# Substitutions in a helical minibinder against a bacterial VOC family protein

The site on this bacterial VOC family protein posed a problem of mixed chemistry. Aromatic and aliphatic side chains on its strands, helices and loops lay close to acidic and basic ones, so a binder had to cover apolar surface while accommodating charges that would otherwise be solvated by water. All structures and binding effects described here were computed, and none was measured.

The target sequence, which may represent one domain of the protein: MSSSVRFATTVIYVDDLVAAIEFYRQAAGLEPQFYDEAAGFAELGAEKRLALAAHRAGDLMMPGAYNQHGQRVSAVELAFYADDVPAAYHRAVAAGASPLTPPREMPWGQTVAYAQSPEGTILGFVTQMPEADGA

The starting minibinder of 84 residues: MEESSSSSALLSLRVAALYRGLLAEADAGMTPEEFRRRVPEEIRRFAEEALSSENPEEAVSEEELERALFAMRGMLAEIYDRIQ

Predicted structure:
């Protein structure tokens, strides 16, 4: 079965990235390991797989599904790598997840899909970025 | 606790440099067709360079590279949105 996945990171979608970075520094001692204000993304903690993202990132990655009636569908995404994103997505839906965006190829070469778990968490399924053996 | 911090910090700088270069190309008029053709190759080249550093202290593992490339999703989506 080619639907296996591997945990990549947790993404927290926030209103104000700079304020959230400062909050997690003060509250938990987490320092940003990567931050770009224009990109709307930050990665926190040296070993941790924890990221903050602006709402615009959710709108771009889950068009029409991330924001419904003026509210994000969840603050939290669990992101997974999958070699076969359609298979992983359909496995999640068969197990009880609700569809958010079906599998599609992004212009930079990743295939992505998003579903929502029964408790309301966004589940992101993505192929790896193009690498040396992607030719 | 601070293990591999030098390779991780250098990788983060390389990611930021890649982002800024792509942003500059978008501002200079890169088209959606050029993005689709060029960006996968630029990511591949970035990955090859990160894995093959001549300085062992600067070399990154495939796992570290994988995490850094994951972070690029939002940046790439943002750049693509700008050129449309």

In the starting model, binder helix 3 ran across the target's strands, helix 2 met the region around target Trp108 and Met129, and helix 1 reached target Phe34 and Ala38. Each variant was made from the best design so far, termed the incumbent, and compared with it.

## E66L

E66L, in binder helix 3, was predicted to weaken binding greatly. Glu66 had formed a salt bridge with target Arg6 and a hydrogen bond with target Gln128, and it lay against target Tyr81, with which it also shared a backbone hydrogen bond. The leucine variant could not be placed reliably on the target. Leucine has neither a charge nor side-chain hydrogen-bonding groups, so the loss probably reflected polar partners left unsatisfied. Glu66 was retained.

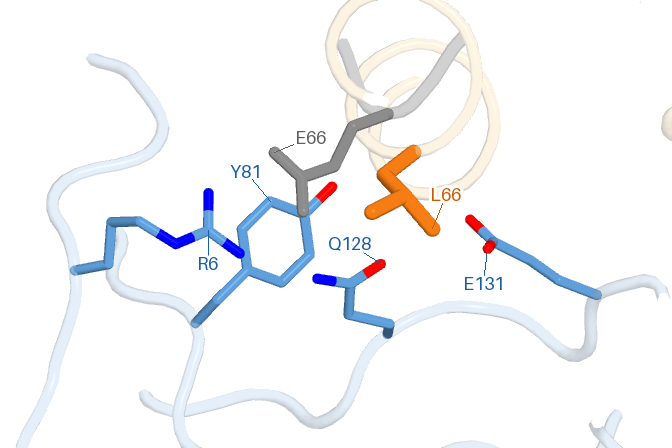
E66L laid onto the earlier design's pose near target Arg6, Tyr81, Gln128 and Glu131, with the old side chain in gray, the new one in orange and target residues in blue. Only one of the repeated predictions is pictured each time, with dashes for its possible hydrogen bonds; the text goes by what most predictions agree on, which may be fewer bonds.

## R36Y

Computed binding went down sharply with R36Y in helix 2. Binder Arg36 had rested against Pro107 in a target loop, whereas the tyrosine variant yielded no dependable arrangement of the complex. A rigid ring may have fitted beside this loop less well than a flexible arginine, although that modest contact did not account for so large an effect. The substitution was discarded.

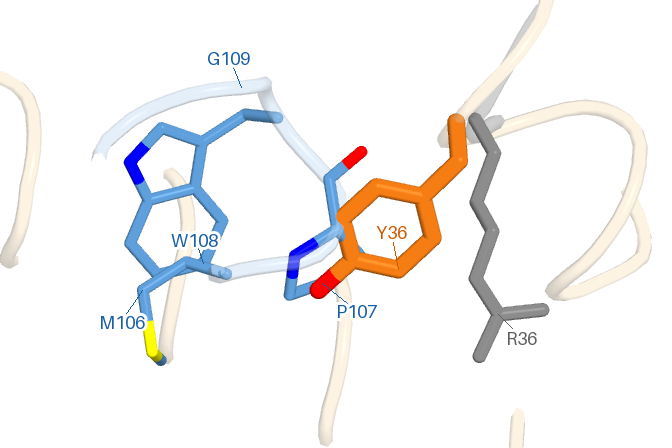
R36Y overlaid on the earlier design's pose, with target Met106, Pro107, Trp108 and Gly109.

## I43A

I43A, also in helix 2, produced a large predicted loss. Binder Ile43 had covered target Met129 and Pro130, and with alanine in its place the binding mode became uncertain. Trimming a branched hydrocarbon to a methyl group presumably left this apolar patch poorly covered, and may also have loosened the binder's own helical bundle. The incumbent kept Ile43.

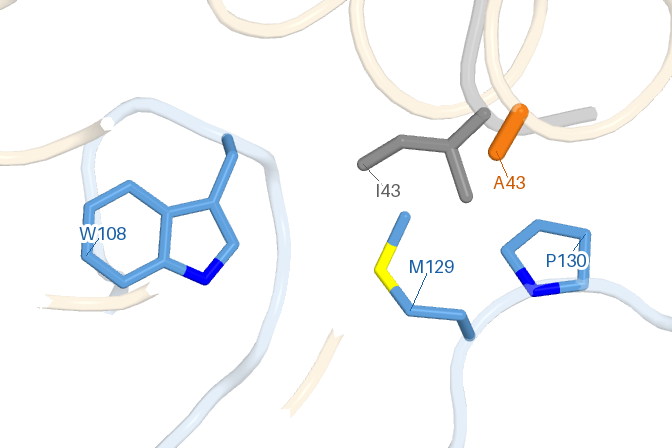
I43A beside target Trp108, Met129 and Pro130.

## A77D and Y80L

The variant combining A77D and Y80L in helix 3 was expected to be a much weaker binder. Binder Ala77 had sat against target Leu60 and Trp108, and binder Tyr80 against target Pro107. No trustworthy complex emerged after the change. Aspartate would pay a desolvation penalty between apolar side chains, while leucine would give up the flat aromatic face that often suits proline. Either could have been responsible, and neither was carried forward.

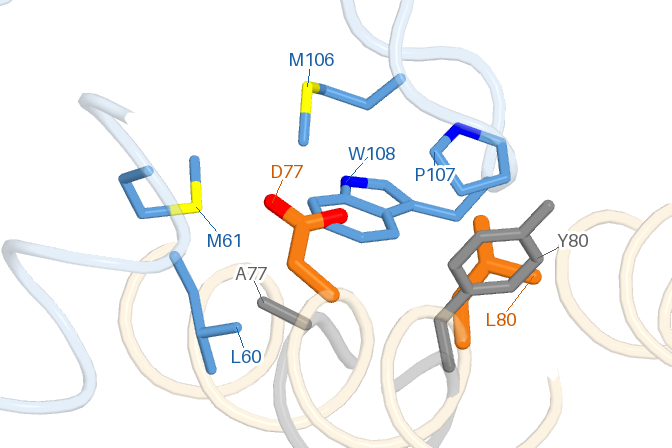
A77D and Y80L superimposed on the earlier design's pose, with target Leu60, Met61, Met106, Pro107 and Trp108.

## G74F

G74F, in helix 3, was predicted to strengthen binding. Binder Gly74 had only grazed target Ala39, but the phenylalanine ring reached target Phe41, Ala57 and Met61. It apparently filled a hydrophobic space that glycine had left empty, and replacing glycine may also have steadied the helix.

Elsewhere, binder Phe70, Met72 and Arg73 gained contacts with target Val11, Met129 and Trp108, respectively, while binder Pro40 drew away from target Pro130 and binder Leu69 from target Glu131. This variant became the incumbent.

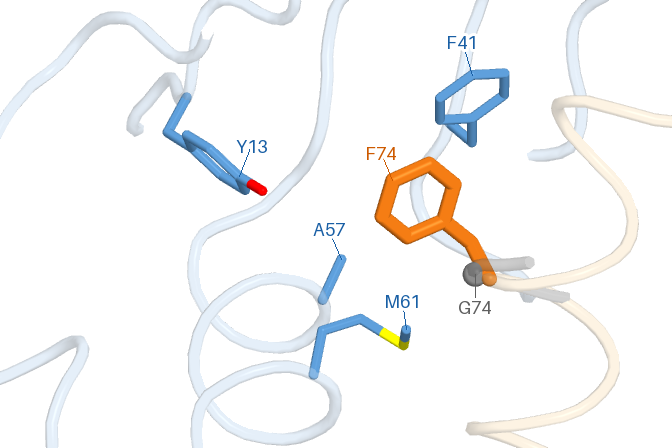
G74F among target Tyr13, Phe41, Ala57 and Met61.

## A47I

With A47I in helix 2, computed binding stayed about level. Binder Ala47 had made no persistent contact with the target in the incumbent, and isoleucine merely brushed target Met129 and Pro130. The added hydrocarbon probably lay too far toward the edge of the interface to bury much surface. Ala47 was kept.

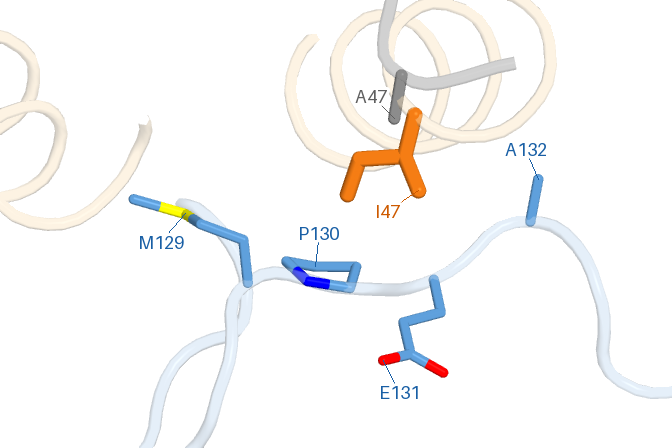
A47I near target Met129, Pro130, Glu131 and Ala132.

## E48R

The charge reversal E48R, in helix 2, was predicted to leave binding essentially unchanged. Glutamate and arginine both touched target Ala132, and arginine found no salt bridge despite the acidic residues near the target's C terminus. Binder Glu66 lost its close fit against target Tyr81, and binder Met72 its contact with target Met129. The sign of the charge seemed to matter little at this position, and the incumbent stood.

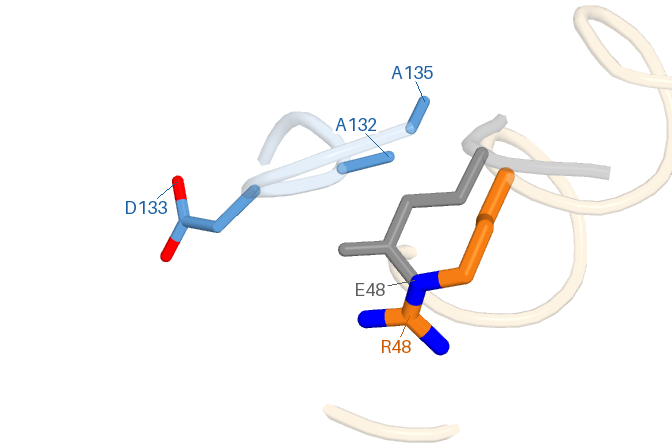
E48R with target Ala132, Asp133 and Ala135.

## L76F

L76F, in helix 3, brought no appreciable predicted gain or loss. Binder Leu76 had contacted target Trp108, and phenylalanine reached both that residue and target Met129. Binder Met72 lost its own contact with that methionine, so the ring may simply have taken over surface that was already covered. New contacts from binder Val39 to target Trp108, and from binder Arg67 to target Glu47 and Arg49, did not tip the balance. Leu76 remained.

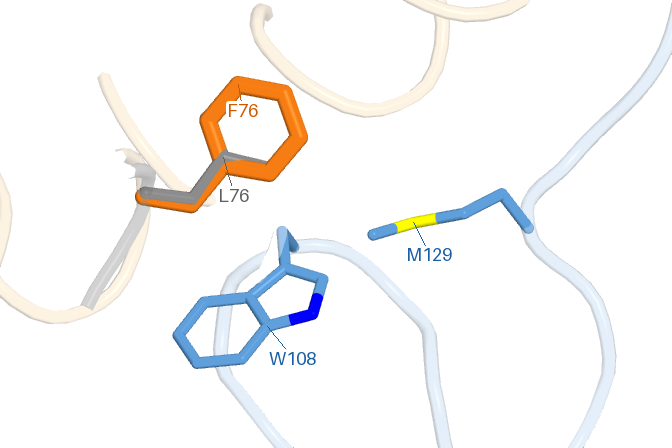
L76F next to target Trp108 and Met129.

## R73K

Computed binding went up with R73K in helix 3. Binder Arg73 had lain among target Met61, Trp108, Gln110 and Val126. Lysine kept the contacts with Met61 and Trp108 and formed a hydrogen bond with target Tyr114, a partner that arginine had engaged in the starting design but not in the incumbent. Binder Arg67 also gained a hydrogen bond to the backbone of target Glu47.

Because the charge was conserved, the benefit plausibly came from shape, with a compact amine fitting this partly apolar recess better than a broad guanidinium group. The variant, carrying Lys73 and Phe74, became the incumbent.

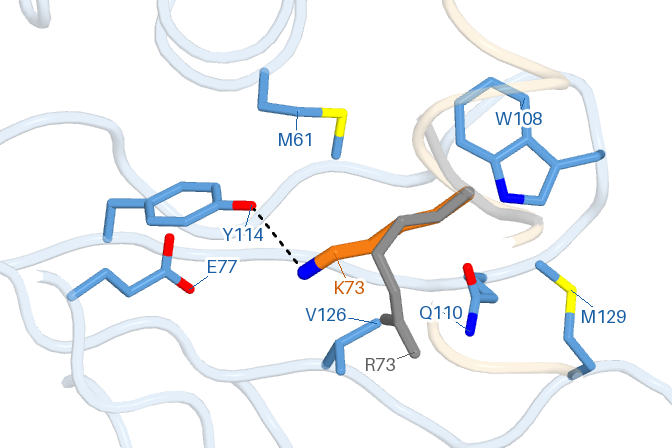
R73K surrounded by target Met61, Glu77, Trp108, Gln110, Tyr114, Val126 and Met129.

## F70I

A large predicted loss followed F70I in helix 3. Binder Phe70 had spread across the target's strands, contacting Ala8, Thr9, Val11, Phe41, Ala79 and Tyr81, and without it the modelled complex had no well-defined geometry. Isoleucine is also hydrophobic, but it is shorter and branches next to the backbone. The result suggested that this surface needed the reach and flat shape of the ring. Phe70 was preserved.

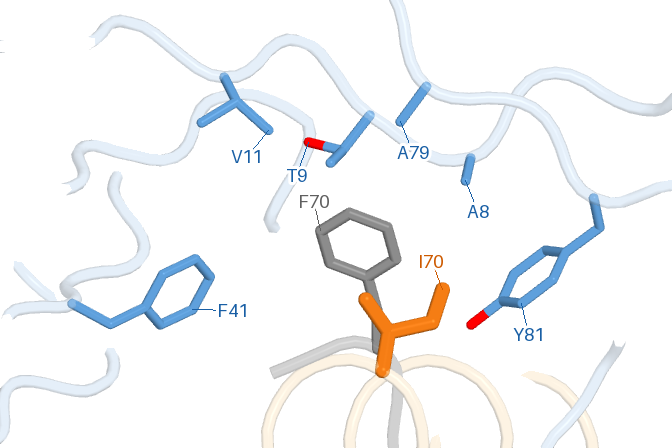
F70I laid onto the earlier design's pose, with target Ala8, Thr9, Val11, Phe41, Ala79 and Tyr81.

## A71V and D81E

Together, A71V and D81E in helix 3 gave a variant expected to be a stronger binder. Binder Ala71 had touched target Phe41, and valine extended the contact to target Glu43. Binder Asp81 had formed a salt bridge with target Arg56 and touched target Leu60, whereas glutamate kept only the Leu60 contact. In helix 1, binder Ser8 gained hydrogen bonds to target Lys48 and the backbone of target Ala46, while binder Phe70 moved off target Phe41.

A closer fit at position 71 offered one explanation, but the contributions of the two substitutions could not be separated. Both entered the new incumbent.

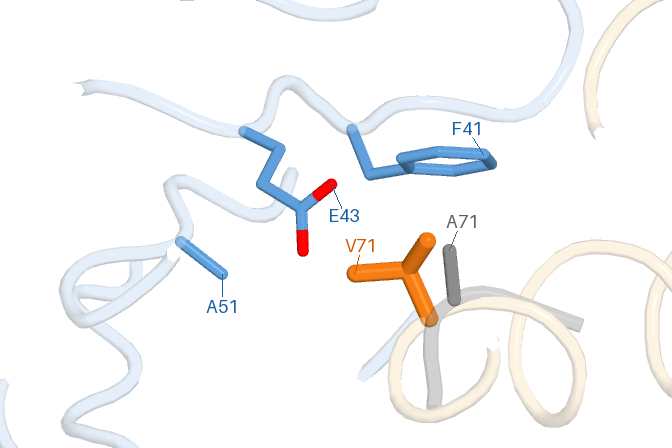
A71V with target Phe41, Glu43 and Ala51.

## S12K

S12K, in helix 1, was predicted to weaken binding. Binder Ser12 had touched target Gln33 and hydrogen-bonded to target Lys48. Lysine gained a hydrogen bond to the Gln33 backbone but brought its positive charge close to that of Lys48. Binder Ser8 lost hydrogen bonds to the same target loop, and contact with target Phe34 passed from binder Ala16 to Val71. Repulsion and the disturbed polar network probably outweighed the new bond, and Ser12 stayed.

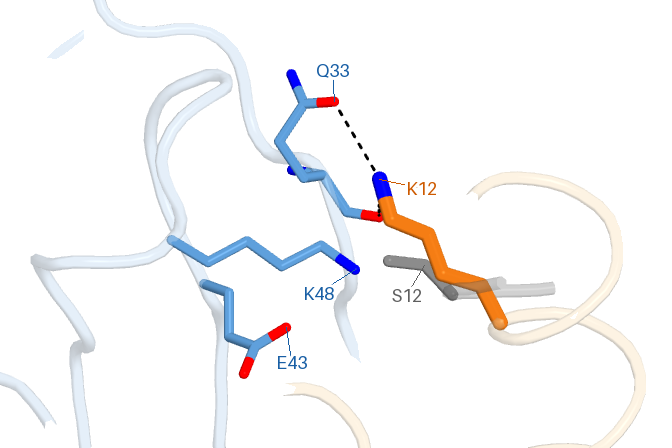
S12K near target Gln33, Glu43 and Lys48.

## V71A and L76F

Computed binding went down when V71A was paired with L76F in helix 3. Binder Ala71 retained target Phe41 but no longer reached target Glu43, while Phe76 contacted target Trp108 and Met129 just as leucine did in this incumbent. Helix 1 rearranged its contacts around target Phe34 and Ala38, binder Ser8 lost its bond to target Ala46, and binder Pro40 left target Trp108.

L76F alone had been neutral in an earlier background, which pointed toward V71A as the cause without establishing it. Neither substitution was adopted.

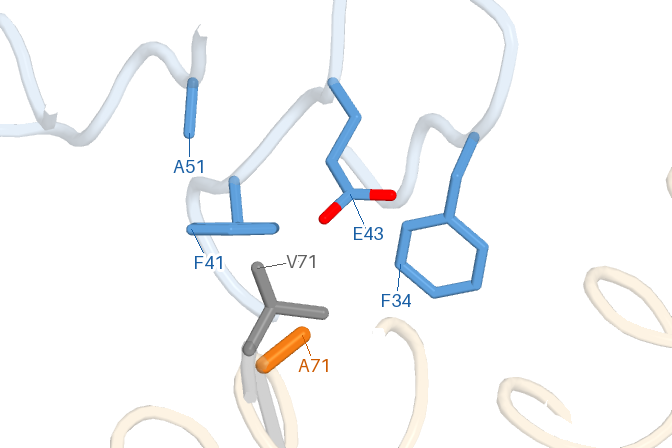
V71A with target Phe34, Phe41, Glu43 and Ala51.

## E62R and V71A

The combination of E62R and V71A in helix 3 was expected to be a weaker binder than the incumbent. Binder Glu62 had lacked a stable target partner, and arginine formed a salt bridge with target Glu131. Binder Ala71 again fell short of target Glu43. Target Phe41 regained binder Phe70 but lost binder Met75, and target Lys48 lost a hydrogen bond from binder Ser8 and its contact with binder Ala68.

The new salt bridge was therefore not enough to yield a predicted gain. Both variants that restored Ala71 had fared worse, consistent with a preference for valine, though each carried a second change. The incumbent was unchanged.

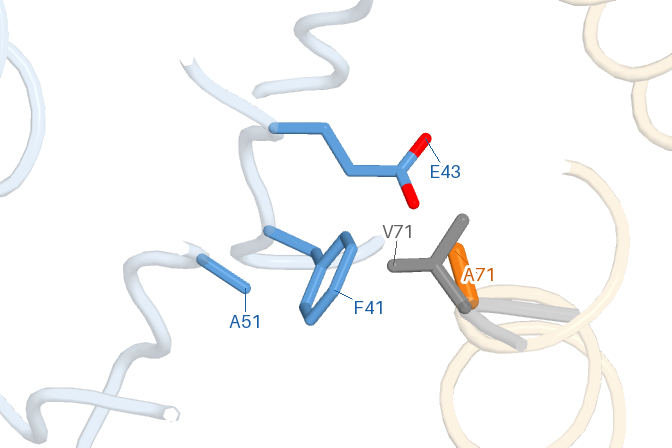
V71A beside target Phe41, Glu43 and Ala51.

## R67V

R67V, in helix 3, resulted in a predicted loss. Binder Arg67 had hydrogen-bonded to the backbone of target Glu47 and lain along target Lys48, despite being near the like charge of target Arg49. Valine removed that proximity of charges and touched target Glu43 and Lys48, but its side chain could not donate the hydrogen bond. The bonds from binder Ser8 to target Ala46 and Lys48 also disappeared. Holding this loop evidently mattered more than relieving any repulsion, and Arg67 was retained.

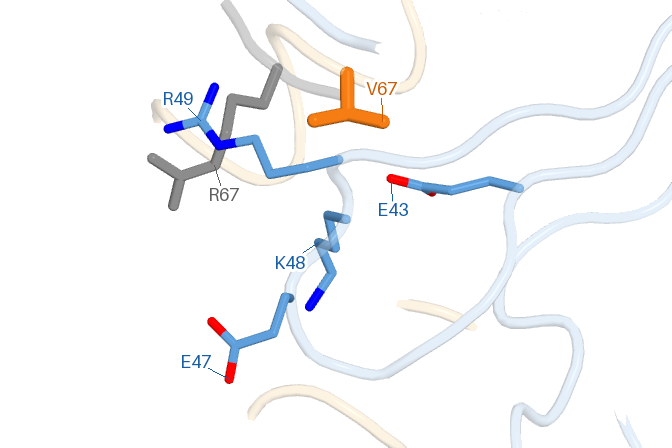
R67V with target Glu43, Glu47, Lys48 and Arg49.

## L69V

L69V, in helix 3, was predicted to weaken binding severely. Binder Leu69 had nestled against target Met129, and the valine variant did not settle into a credible bound position. Valine has less reach and suits a helix less well, so both the contact and the binder's fold may have suffered. The Met129 contact alone did not explain the size of the effect. Leu69 was kept.

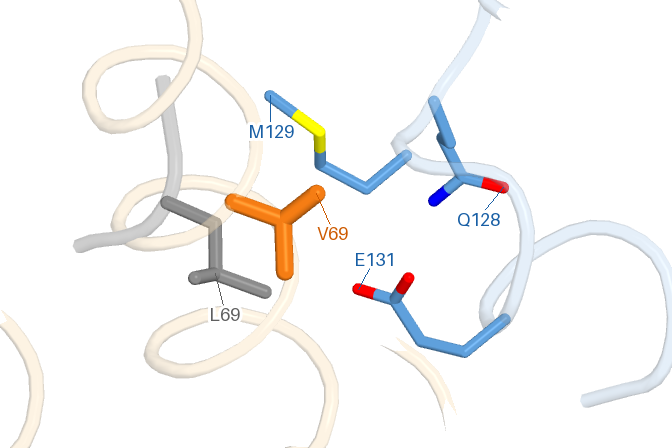
L69V overlaid on the earlier design's pose, with target Gln128, Met129 and Glu131.

## The final design

The best design overall carried A71V, R73K, G74F and D81E, all in helix 3. It was expected to be a much stronger binder than the starting design, and its interface was modelled with confidence.

Its sequence: MEESSSSSALLSLRVAALYRGLLAEADAGMTPEEFRRRVPEEIRRFAEEALSSENPEEAVSEEELERALFVMKFMLAEIYERIQ

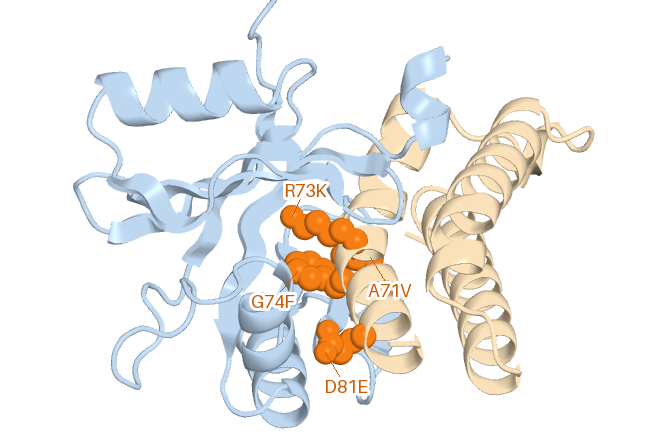
The whole final complex, with the target in pale blue, the binder in pale orange and the side chains that differ from the start as orange spheres.

## What the predictions favored at this site

The predictions favored an apolar face on binder helix 3, with Phe70 spread over the target's strands and Phe74 filling the space among target Val11, Phe41, Ala57 and Met61. Lysine was preferred to arginine at binder position 73, beside target Trp108 and Tyr114. Valine appeared preferable to alanine at position 71, although neither it nor Glu81 was tested alone. Target Met129 was best served by keeping binder Ile43 and Leu69 at full length, and position 76 accepted leucine or, in an earlier background, phenylalanine.

Around this core, the predictions favored specific polar partners: binder Glu66 for target Arg6 and Gln128, and binder Ser8, Ser12 and Arg67 for the target loop from Ala46 to Lys48. They also supported retaining binder Arg36, Ala77 and Tyr80 near target Pro107 and Trp108, with the last two tested only as a pair.

The changes to avoid were smaller side chains at binder positions 43, 69 and 70, aliphatic replacements for Glu66 or Arg67, tyrosine at position 36, and lysine at position 12 beside target Lys48. An acid at position 77 was also suspect. At the margin of the interface, added bulk at binder position 47 and a reversed charge at position 48 offered no predicted benefit.